Side-chain swaps in a nanobody modelled against BolA

The target was the cell division protein BolA from Gammaproteobacteria, or possibly one domain of it, and the binder was a 124-residue nanobody.

Target sequence: MITAEDIQQRLESGIEGAQAMVRLDGNKCLVAVASAAFEGLRSVKKQQLVYACLNELIASGELHAVSMHTYTPSEWESQKKLGIPGF

Starting nanobody: QVQLVESGGGLVQAGGSLTLSCVASGRTDIIQTMGWFRQAPGKEREFVAAINWIGGSTNYADSVKGRFTISRDDAKNTVYLQMNSLKPEETAVYYCAAGLWVSRDFSPEWYDYWGQGTQVTVSS

Backbone model:
């Protein structure tokens, strides 16, 4: 059974310098990932990096649905003050 | 937050073609899937096509496979539906939808934002 901790480790191992927050409700997964590796990238490109870490879990059916929020470090600090969506 | 505006609907003869467009505005950075649904008078809203905004993979209802093509232009925040070989039973209001989830199924629950719809009428 996949856990939120397993997903967090996948994200933090798969994306250089990443910090991840994960909420898992059954097989629906919400992730928020911050990394300097996202600097200068378009939103879709940031999300592609995250999706690459998770797509096998979706294909296998271990996850039914995933929602991915991506942040640069400065966006992360700002967003934490507002509350990270879904957390 | 996210606003969706459809265009491109109209009247077309059976066997003809139309291209629908849907432009997203607002917080478009959060969109993870986009798709098209349709609703004929007296019927339930049904799935037509979806594109995983992130990975680019596409899915289609069986009734439209081979005839309809969904595509995107990320720079313009626009999704397109190319509809070829149209049939009179495809007369419906076509709705653009956007969701914050990438899901294994295409039920409406995964779509958080909806356009106002564009009418497509296919005459025999």
């Amino acid at each position: 059974m996949i856990t939120a901790e397993d997903i967090q480790q996948r994200l933090e191992s798969g994306i250089e310098g990443a910090q991840a927050m994960v909420r898992l409700d059954g097989n629906k997964c919400l992730v928020a990932v911050a990394s300097a590796a996202f600097e200068g990238l378009r939103s879709v490109k940031k999300q592609q990096l995250v999706y690459a870490c998770l797509n096998e879990l979706i294909a296998s059916g271990e996850l039914h649905a995933v929602s991915m929020h991506t942040y640069t470090p400065s966006e992360w600090e700002s967003q934490k003050k507002l509350g990270i969506p879904g957390f | 937050q996210v606003q969706l505006v459809e265009s491109g609907g109209g009247l077309v003869q059976a066997g003809g073609s139309l291209t629908l467009s849907c432009v997203a505005s607002g917080r478009t950075d959060i969109i993870q899937t986009m798709g098209w649904f349709r609703q004929a008078p007296g019927k339930e809203r049904e799935f037509v096509a979806a594109i995983n905004w992130i990975g680019g993979s596409t899915n289609y209802a069986d009734s439209v496979k081979g005839r309809f093509t969904i595509s995107r232009d990320d720079a313009k925040n626009t999704v397109y539906l190319q509809m070829n070989s149209l049939k009179p039973e495809e007369t419906a209001v076509y709705y653009c939808a956007a969701g914050l989830w990438v899901s294994r199924d295409f039920s409406p629950e995964w779509y958080d934002y909806w356009g106002q719809g564009t009418q497509v009428t296919v005459s025999s």

The site on BolA combined a helical face, including Val44, Gln47, Gln48 and Tyr51, with a loop carrying Gly61 and His64 and a strand running from Ala65 to Met68. Residues are numbered sequentially along each chain, not by an antibody scheme. All structures and binding outcomes described here were predicted by computation, and none was measured. Each mutant was compared with the working design, the best one up to that point.

R104L, in CDR3, was strongly disfavored by the calculation. The nanobody's Arg104 had hydrogen-bonded to the backbone of target Ile58 and Ala59, lain against Gly61 and His64, and paired its own backbone with that of His64. With leucine, which has no side-chain hydrogen-bond donor, no reliable complex emerged.

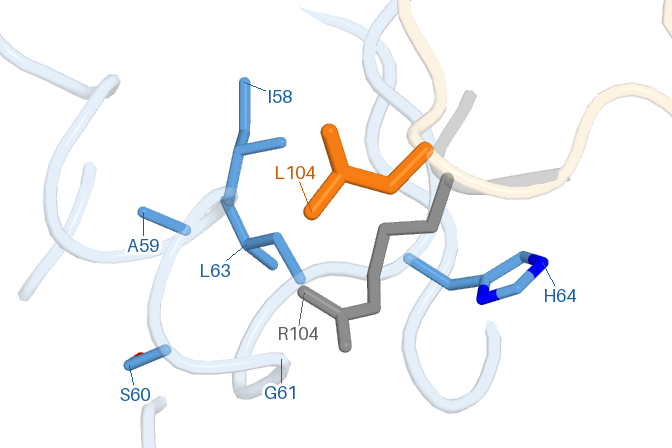
R104L beside target Ile58, Ala59, Gly61 and His64, with the old side chain gray, the new one orange and target residues blue. Dashes in these pictures mark polar contacts in a single prediction; only those that persist from model to model count as bonds in the text.

L100P, also in CDR3, lowered predicted affinity. The backbone hydrogen bond to target Ser67 survived, and nanobody Gln32 gained a contact with target Gln47. These contacts did not explain the decline, although proline may have constrained the loop unfavorably.

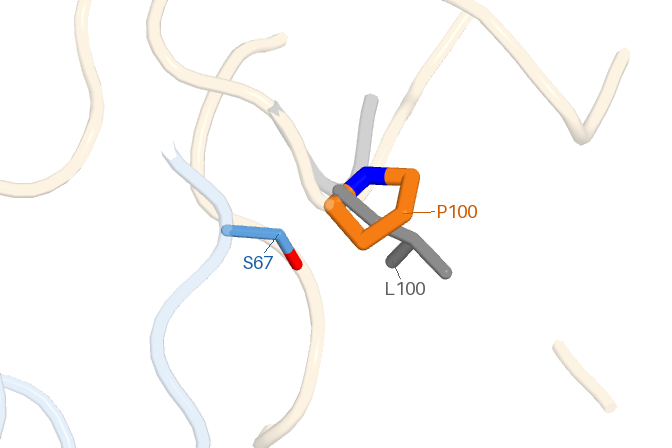
L100P with target Ser67.

The CDR3 mutant D105E ranked far lower. Aspartate had both touched and hydrogen-bonded to target His64, whereas glutamate only touched it. Neighboring nanobody Ser103 also lost its contacts with His64 and Ala65. Since the charge was unchanged, the extra methylene probably misplaced the carboxylate.

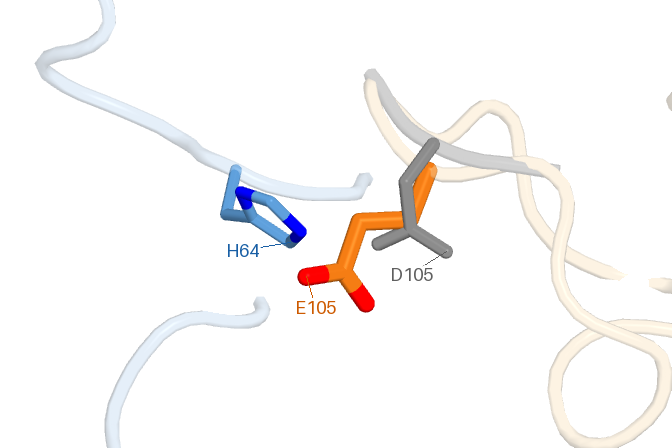
D105E with target His64.

W110Y, later in CDR3, gave a much poorer predicted binder. Tryptophan had covered target Lys28, His64 and Ala65, but tyrosine reached only Lys28 and Ala65, and the bond from nanobody Ser103 to His64 disappeared. The smaller ring apparently could not span this patch.

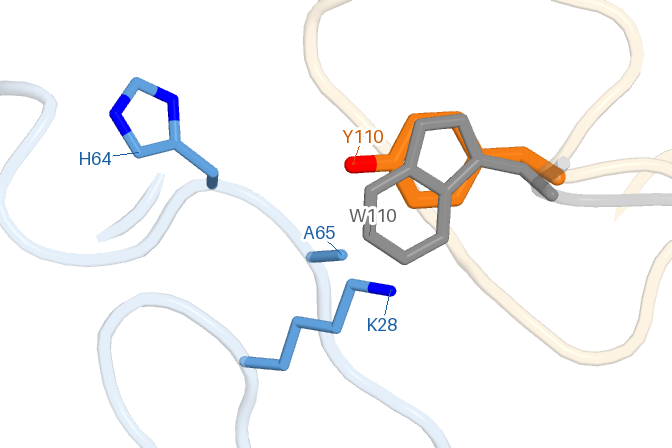
W110Y with target Lys28, His64 and Ala65.

With D29M in CDR1, the nanobody was predicted to bind more weakly. The residue kept its backbone hydrogen bond to target Ser43 and added one to Gln47, so the contacts offered no reason for the loss.

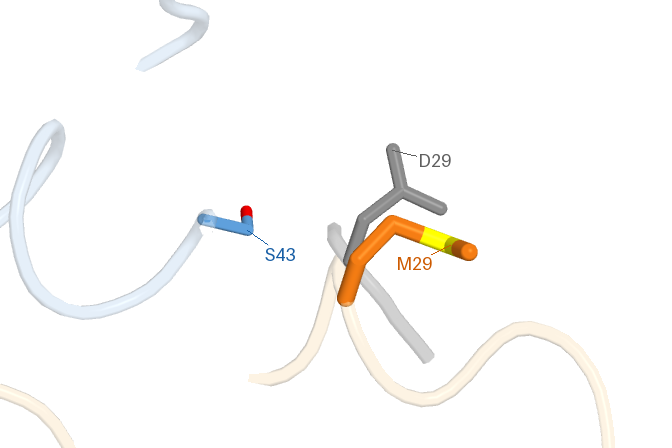
D29M with target Ser43.

D105T ranked far below the working design, and its position on the target was uncertain. Threonine is shorter than glutamate but branched and uncharged. Together, the two swaps suggested that the bond to target His64 depended on a carboxylate at aspartate's reach.

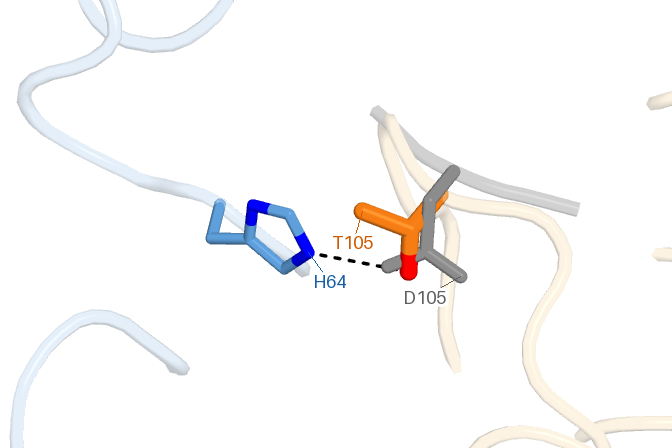
D105T with target His64.

I54P, in CDR2, was favored by the calculation. Like isoleucine, proline rested against target Gln47, Gln48, Tyr51 and Met68 and made a backbone hydrogen bond to Gln48. The gains lay nearby, where nanobody Ile31 formed a backbone hydrogen bond to Gln47 and Trp53 met target Val44. The rigid ring may have set the loop in a shape that seated these residues against the helix. This mutant became the working design.

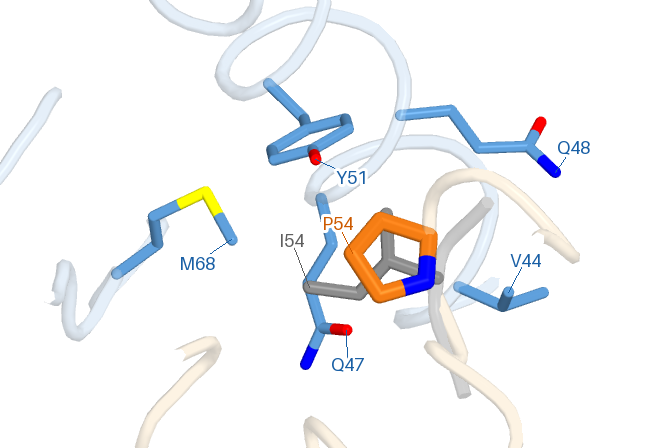
I54P with target Val44, Gln47, Gln48, Tyr51 and Met68.

R104G was a far poorer predicted binder and yielded no dependable pose. Glycine removed the side chain that had reached the backbone of target Ile58 and Ala59, and probably loosened CDR3 as well.

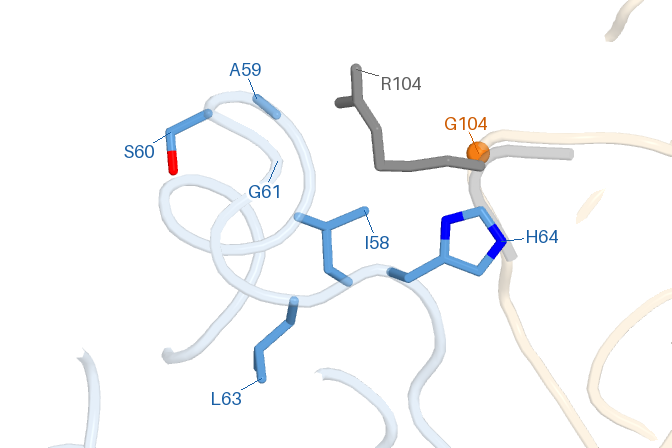
R104G with target Ile58, Ala59, Gly61 and His64.

For R104S, predicted affinity was also much lower. Serine kept the backbone pairing with target His64 and made another hydrogen bond to it, but no longer reached Ile58 or Ala59. Nanobody Pro54 lost contact with target Met68, and Ser103 lost its bond to His64. All three replacements thus pointed to a need for arginine's long, hydrogen-donating side chain, which suits the exposed carbonyls typical of a helix end.

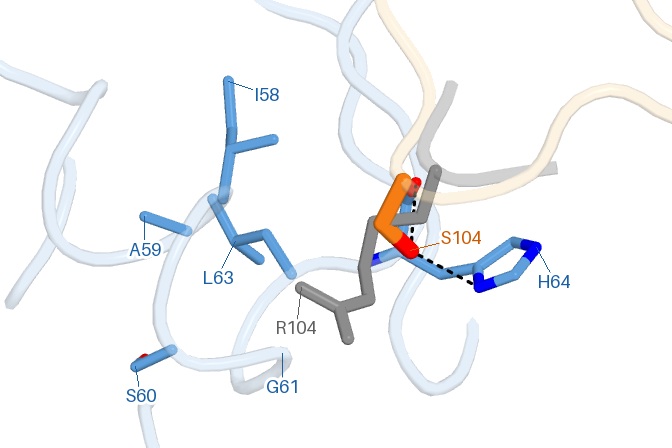
R104S with target Ile58, Ala59, Gly61 and His64.

The CDR2 mutant N52Y was predicted to bind more tightly. Asparagine had hydrogen-bonded to target Tyr51, and the new tyrosine packed against it instead. In CDR3, Trp101 gained contact with target Leu30, and Arg104 with the surface of Ile58. The added packing, including that between the two aromatic residues, seemed to outweigh the loss of Pro54's bond to Gln48, its contact with Met68, and Ser103's bond to His64. The working design now carried both I54P and N52Y.

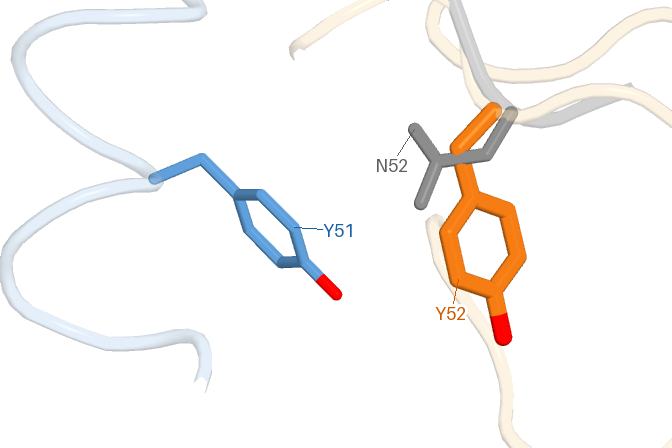
N52Y with target Tyr51.

P54R ranked far lower and could not be placed on BolA with confidence. Proline had sat against target Gln47 and Tyr51. A long, charged side chain was probably hard to accommodate where compact, nonpolar isoleucine and proline had fitted.

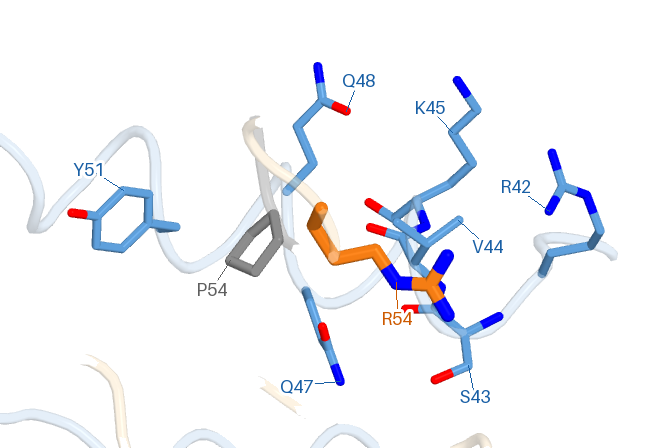
P54R laid onto the earlier design's pose, with target residues including Val44, Gln47, Gln48 and Tyr51.

The calculation strongly disfavored S103L, in CDR3, and produced no reliable complex. By this stage serine only grazed target His64 and Ala65. Leucine may have been too bulky for a position between nanobody Val102 and Arg104, both of which paired with the target backbone.

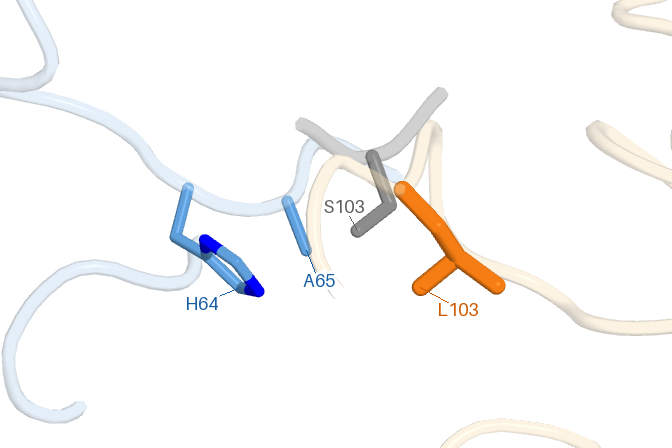
S103L with target His64 and Ala65.

S103A left predicted affinity about the same. Alanine sat against target Ala65, while nanobody Tyr52 lost its contact with target Tyr51. Small size therefore appeared to matter more than the hydroxyl at this position. The swap was not kept.

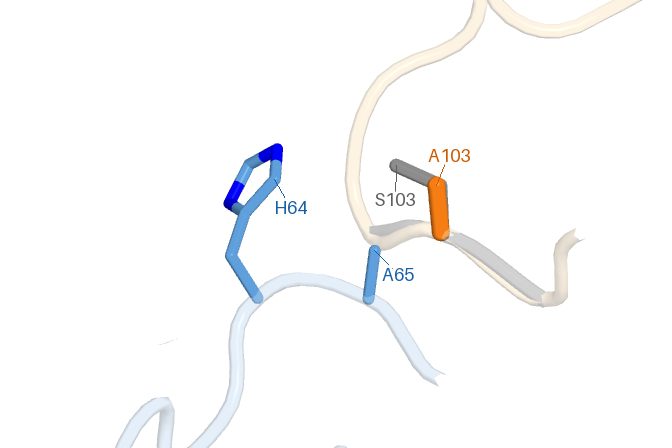
S103A with target His64 and Ala65.

I31T, in CDR1, was a poorer predicted binder. Its backbone hydrogen bond to target Gln47 remained, but nanobody Trp101 lost contact with target Leu30. The effect was probably indirect, perhaps because isoleucine helped support the nanobody's own loops.

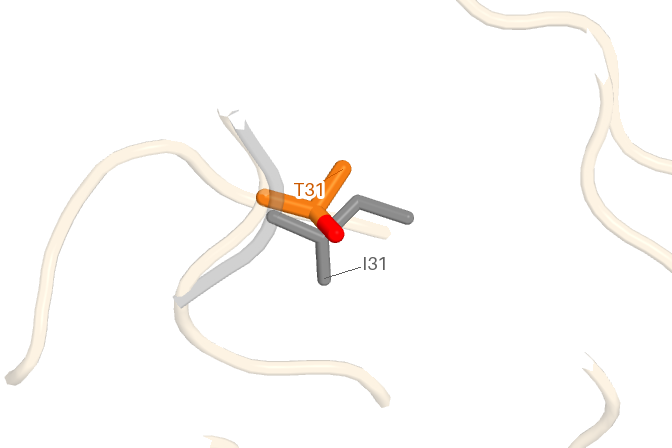
I31T, with no target residue close enough to be drawn.

Predicted affinity fell sharply with W110R, for which no convincing pose was found. The swap replaced the broad ring lying over target Lys28, His64 and Ala65 with a flexible cation that Lys28 might repel. As with tyrosine, the result suggested that this patch needed the full indole surface.

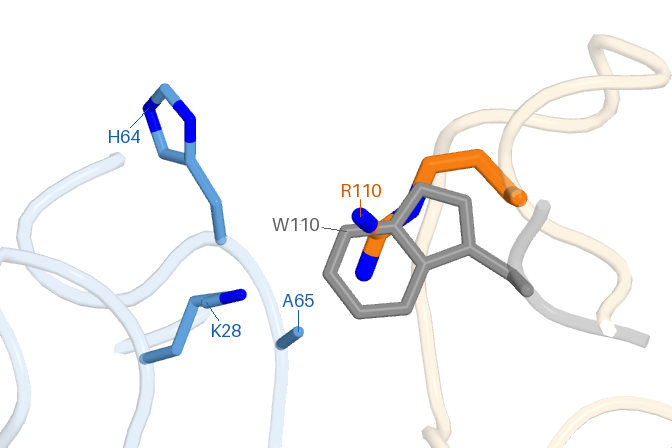
W110R with target Lys28, His64 and Ala65.

G55Q, in CDR2, ranked lower. Glycine had only brushed target Gln48, whereas glutamine packed against and hydrogen-bonded to Tyr51. Nanobody Pro54 regained its bond to Gln48, and Ser103 its contact with Ala65. However, Tyr52 and Val102 both lost contact with target Tyr51, and Arg104 no longer packed against Ile58. The new side chain seemed to gain its contacts at the expense of existing ones.

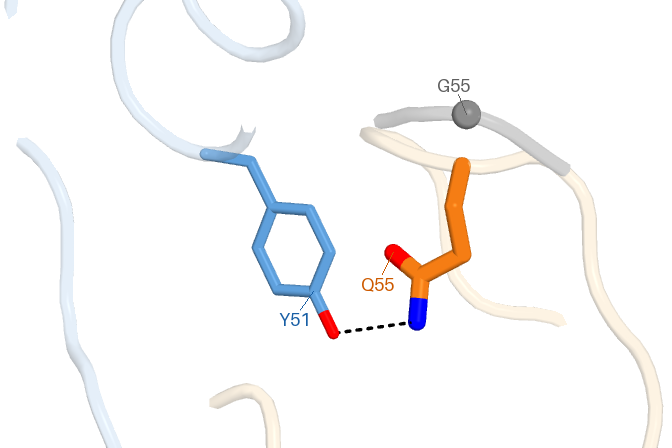
G55Q with target Tyr51.

The CDR1 mutant I30S ranked about level with the working design and was not adopted. Both side chains lay at the fringe of the interface, scarcely reaching target Gln47. Nanobody Trp101 lost contact with target Leu30, so that contact alone was unlikely to explain the earlier decline with I31T.

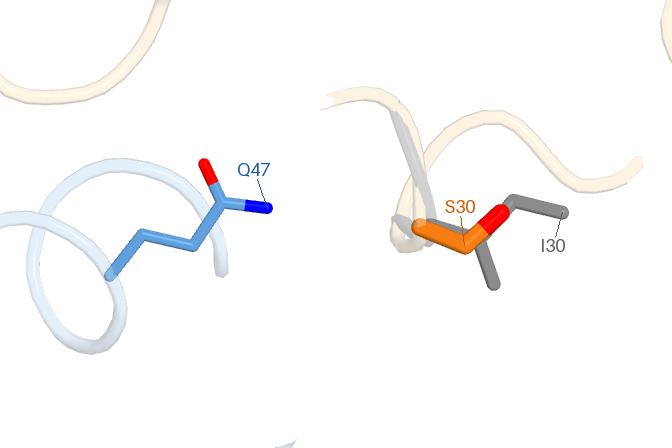
I30S with target Gln47.

G55F was predicted to bind much more weakly. Phenylalanine lay against target Gln48 and Tyr51, nanobody Pro54 bonded to Gln48 again, and Ser103 recovered its contacts with His64 and Ala65. Farther away, nanobody Gln32, Asp74 and Trp101 lost their packing against target Met68, Val44 and Leu30, respectively. Both swaps at this position suggested that added bulk shifted the fit, or that the turn relied on glycine's backbone freedom.

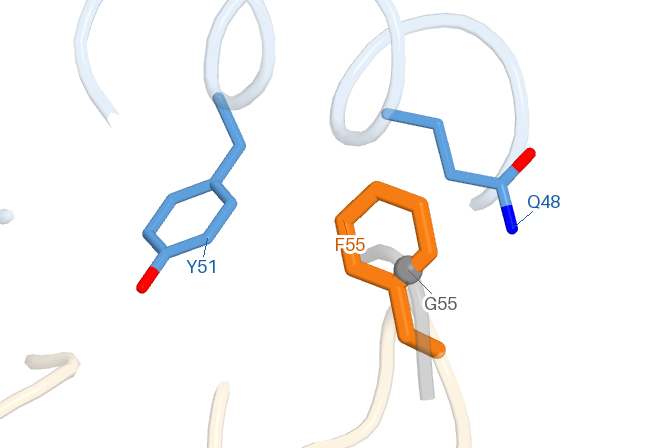
G55F with target Gln48 and Tyr51.

L100I made no appreciable difference to predicted affinity, and leucine was retained. The hydrogen bond to target Ser67 persisted. Because it came from the backbone, either aliphatic side chain could presumably serve, provided the loop was not constrained as with proline.

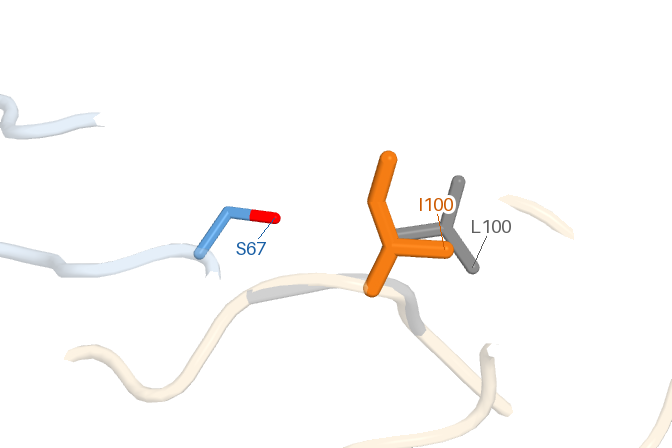
L100I with target Ser67.

The best design overall carried N52Y and I54P. It ranked far higher than the starting nanobody, and its interface was predicted with confidence.

Final nanobody: QVQLVESGGGLVQAGGSLTLSCVASGRTDIIQTMGWFRQAPGKEREFVAAIYWPGGSTNYADSVKGRFTISRDDAKNTVYLQMNSLKPEETAVYYCAAGLWVSRDFSPEWYDYWGQGTQVTVSS

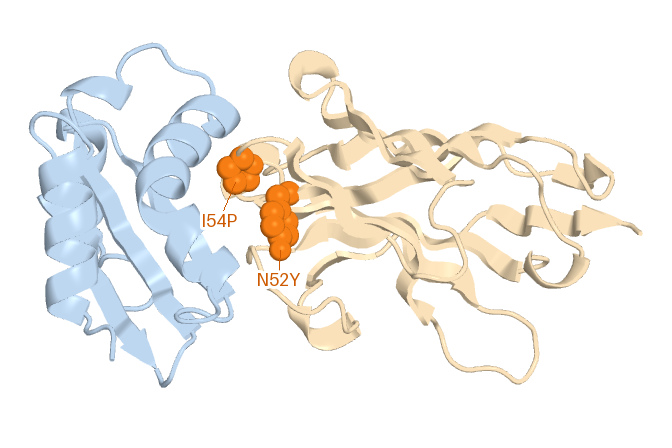
The final complex, with BolA pale blue, the nanobody pale orange and the side chains changed by N52Y and I54P as orange spheres.

Taken together, the predictions favored a binder whose CDR3 gripped the region around target His64. This called for arginine at nanobody position 104 to reach the backbone of Ile58 and Ala59, aspartate at 105 to bond with His64, and tryptophan at 110 to cover Lys28, His64 and Ala65. Position 103 needed to stay small, and position 100 accepted leucine or isoleucine. Nanobody Trp101 and Val102 along the target strand, Gln32 at Met68, and the salt bridge from framework Asp74 to target Arg42 also contributed contacts, but were never varied.

Against the target helix, the predictions favored tyrosine at nanobody position 52 beside target Tyr51, proline at 54 and glycine at 55. In CDR1 they preferred Asp29 and Ile31 to the alternatives tried, while position 30 tolerated serine. The changes to avoid were replacement of Arg104, Asp105 or Trp110, added bulk at 55 or 103, arginine at 54 and proline at 100. New contacts at a swapped residue did not by themselves raise predicted affinity, particularly when established ones were lost elsewhere.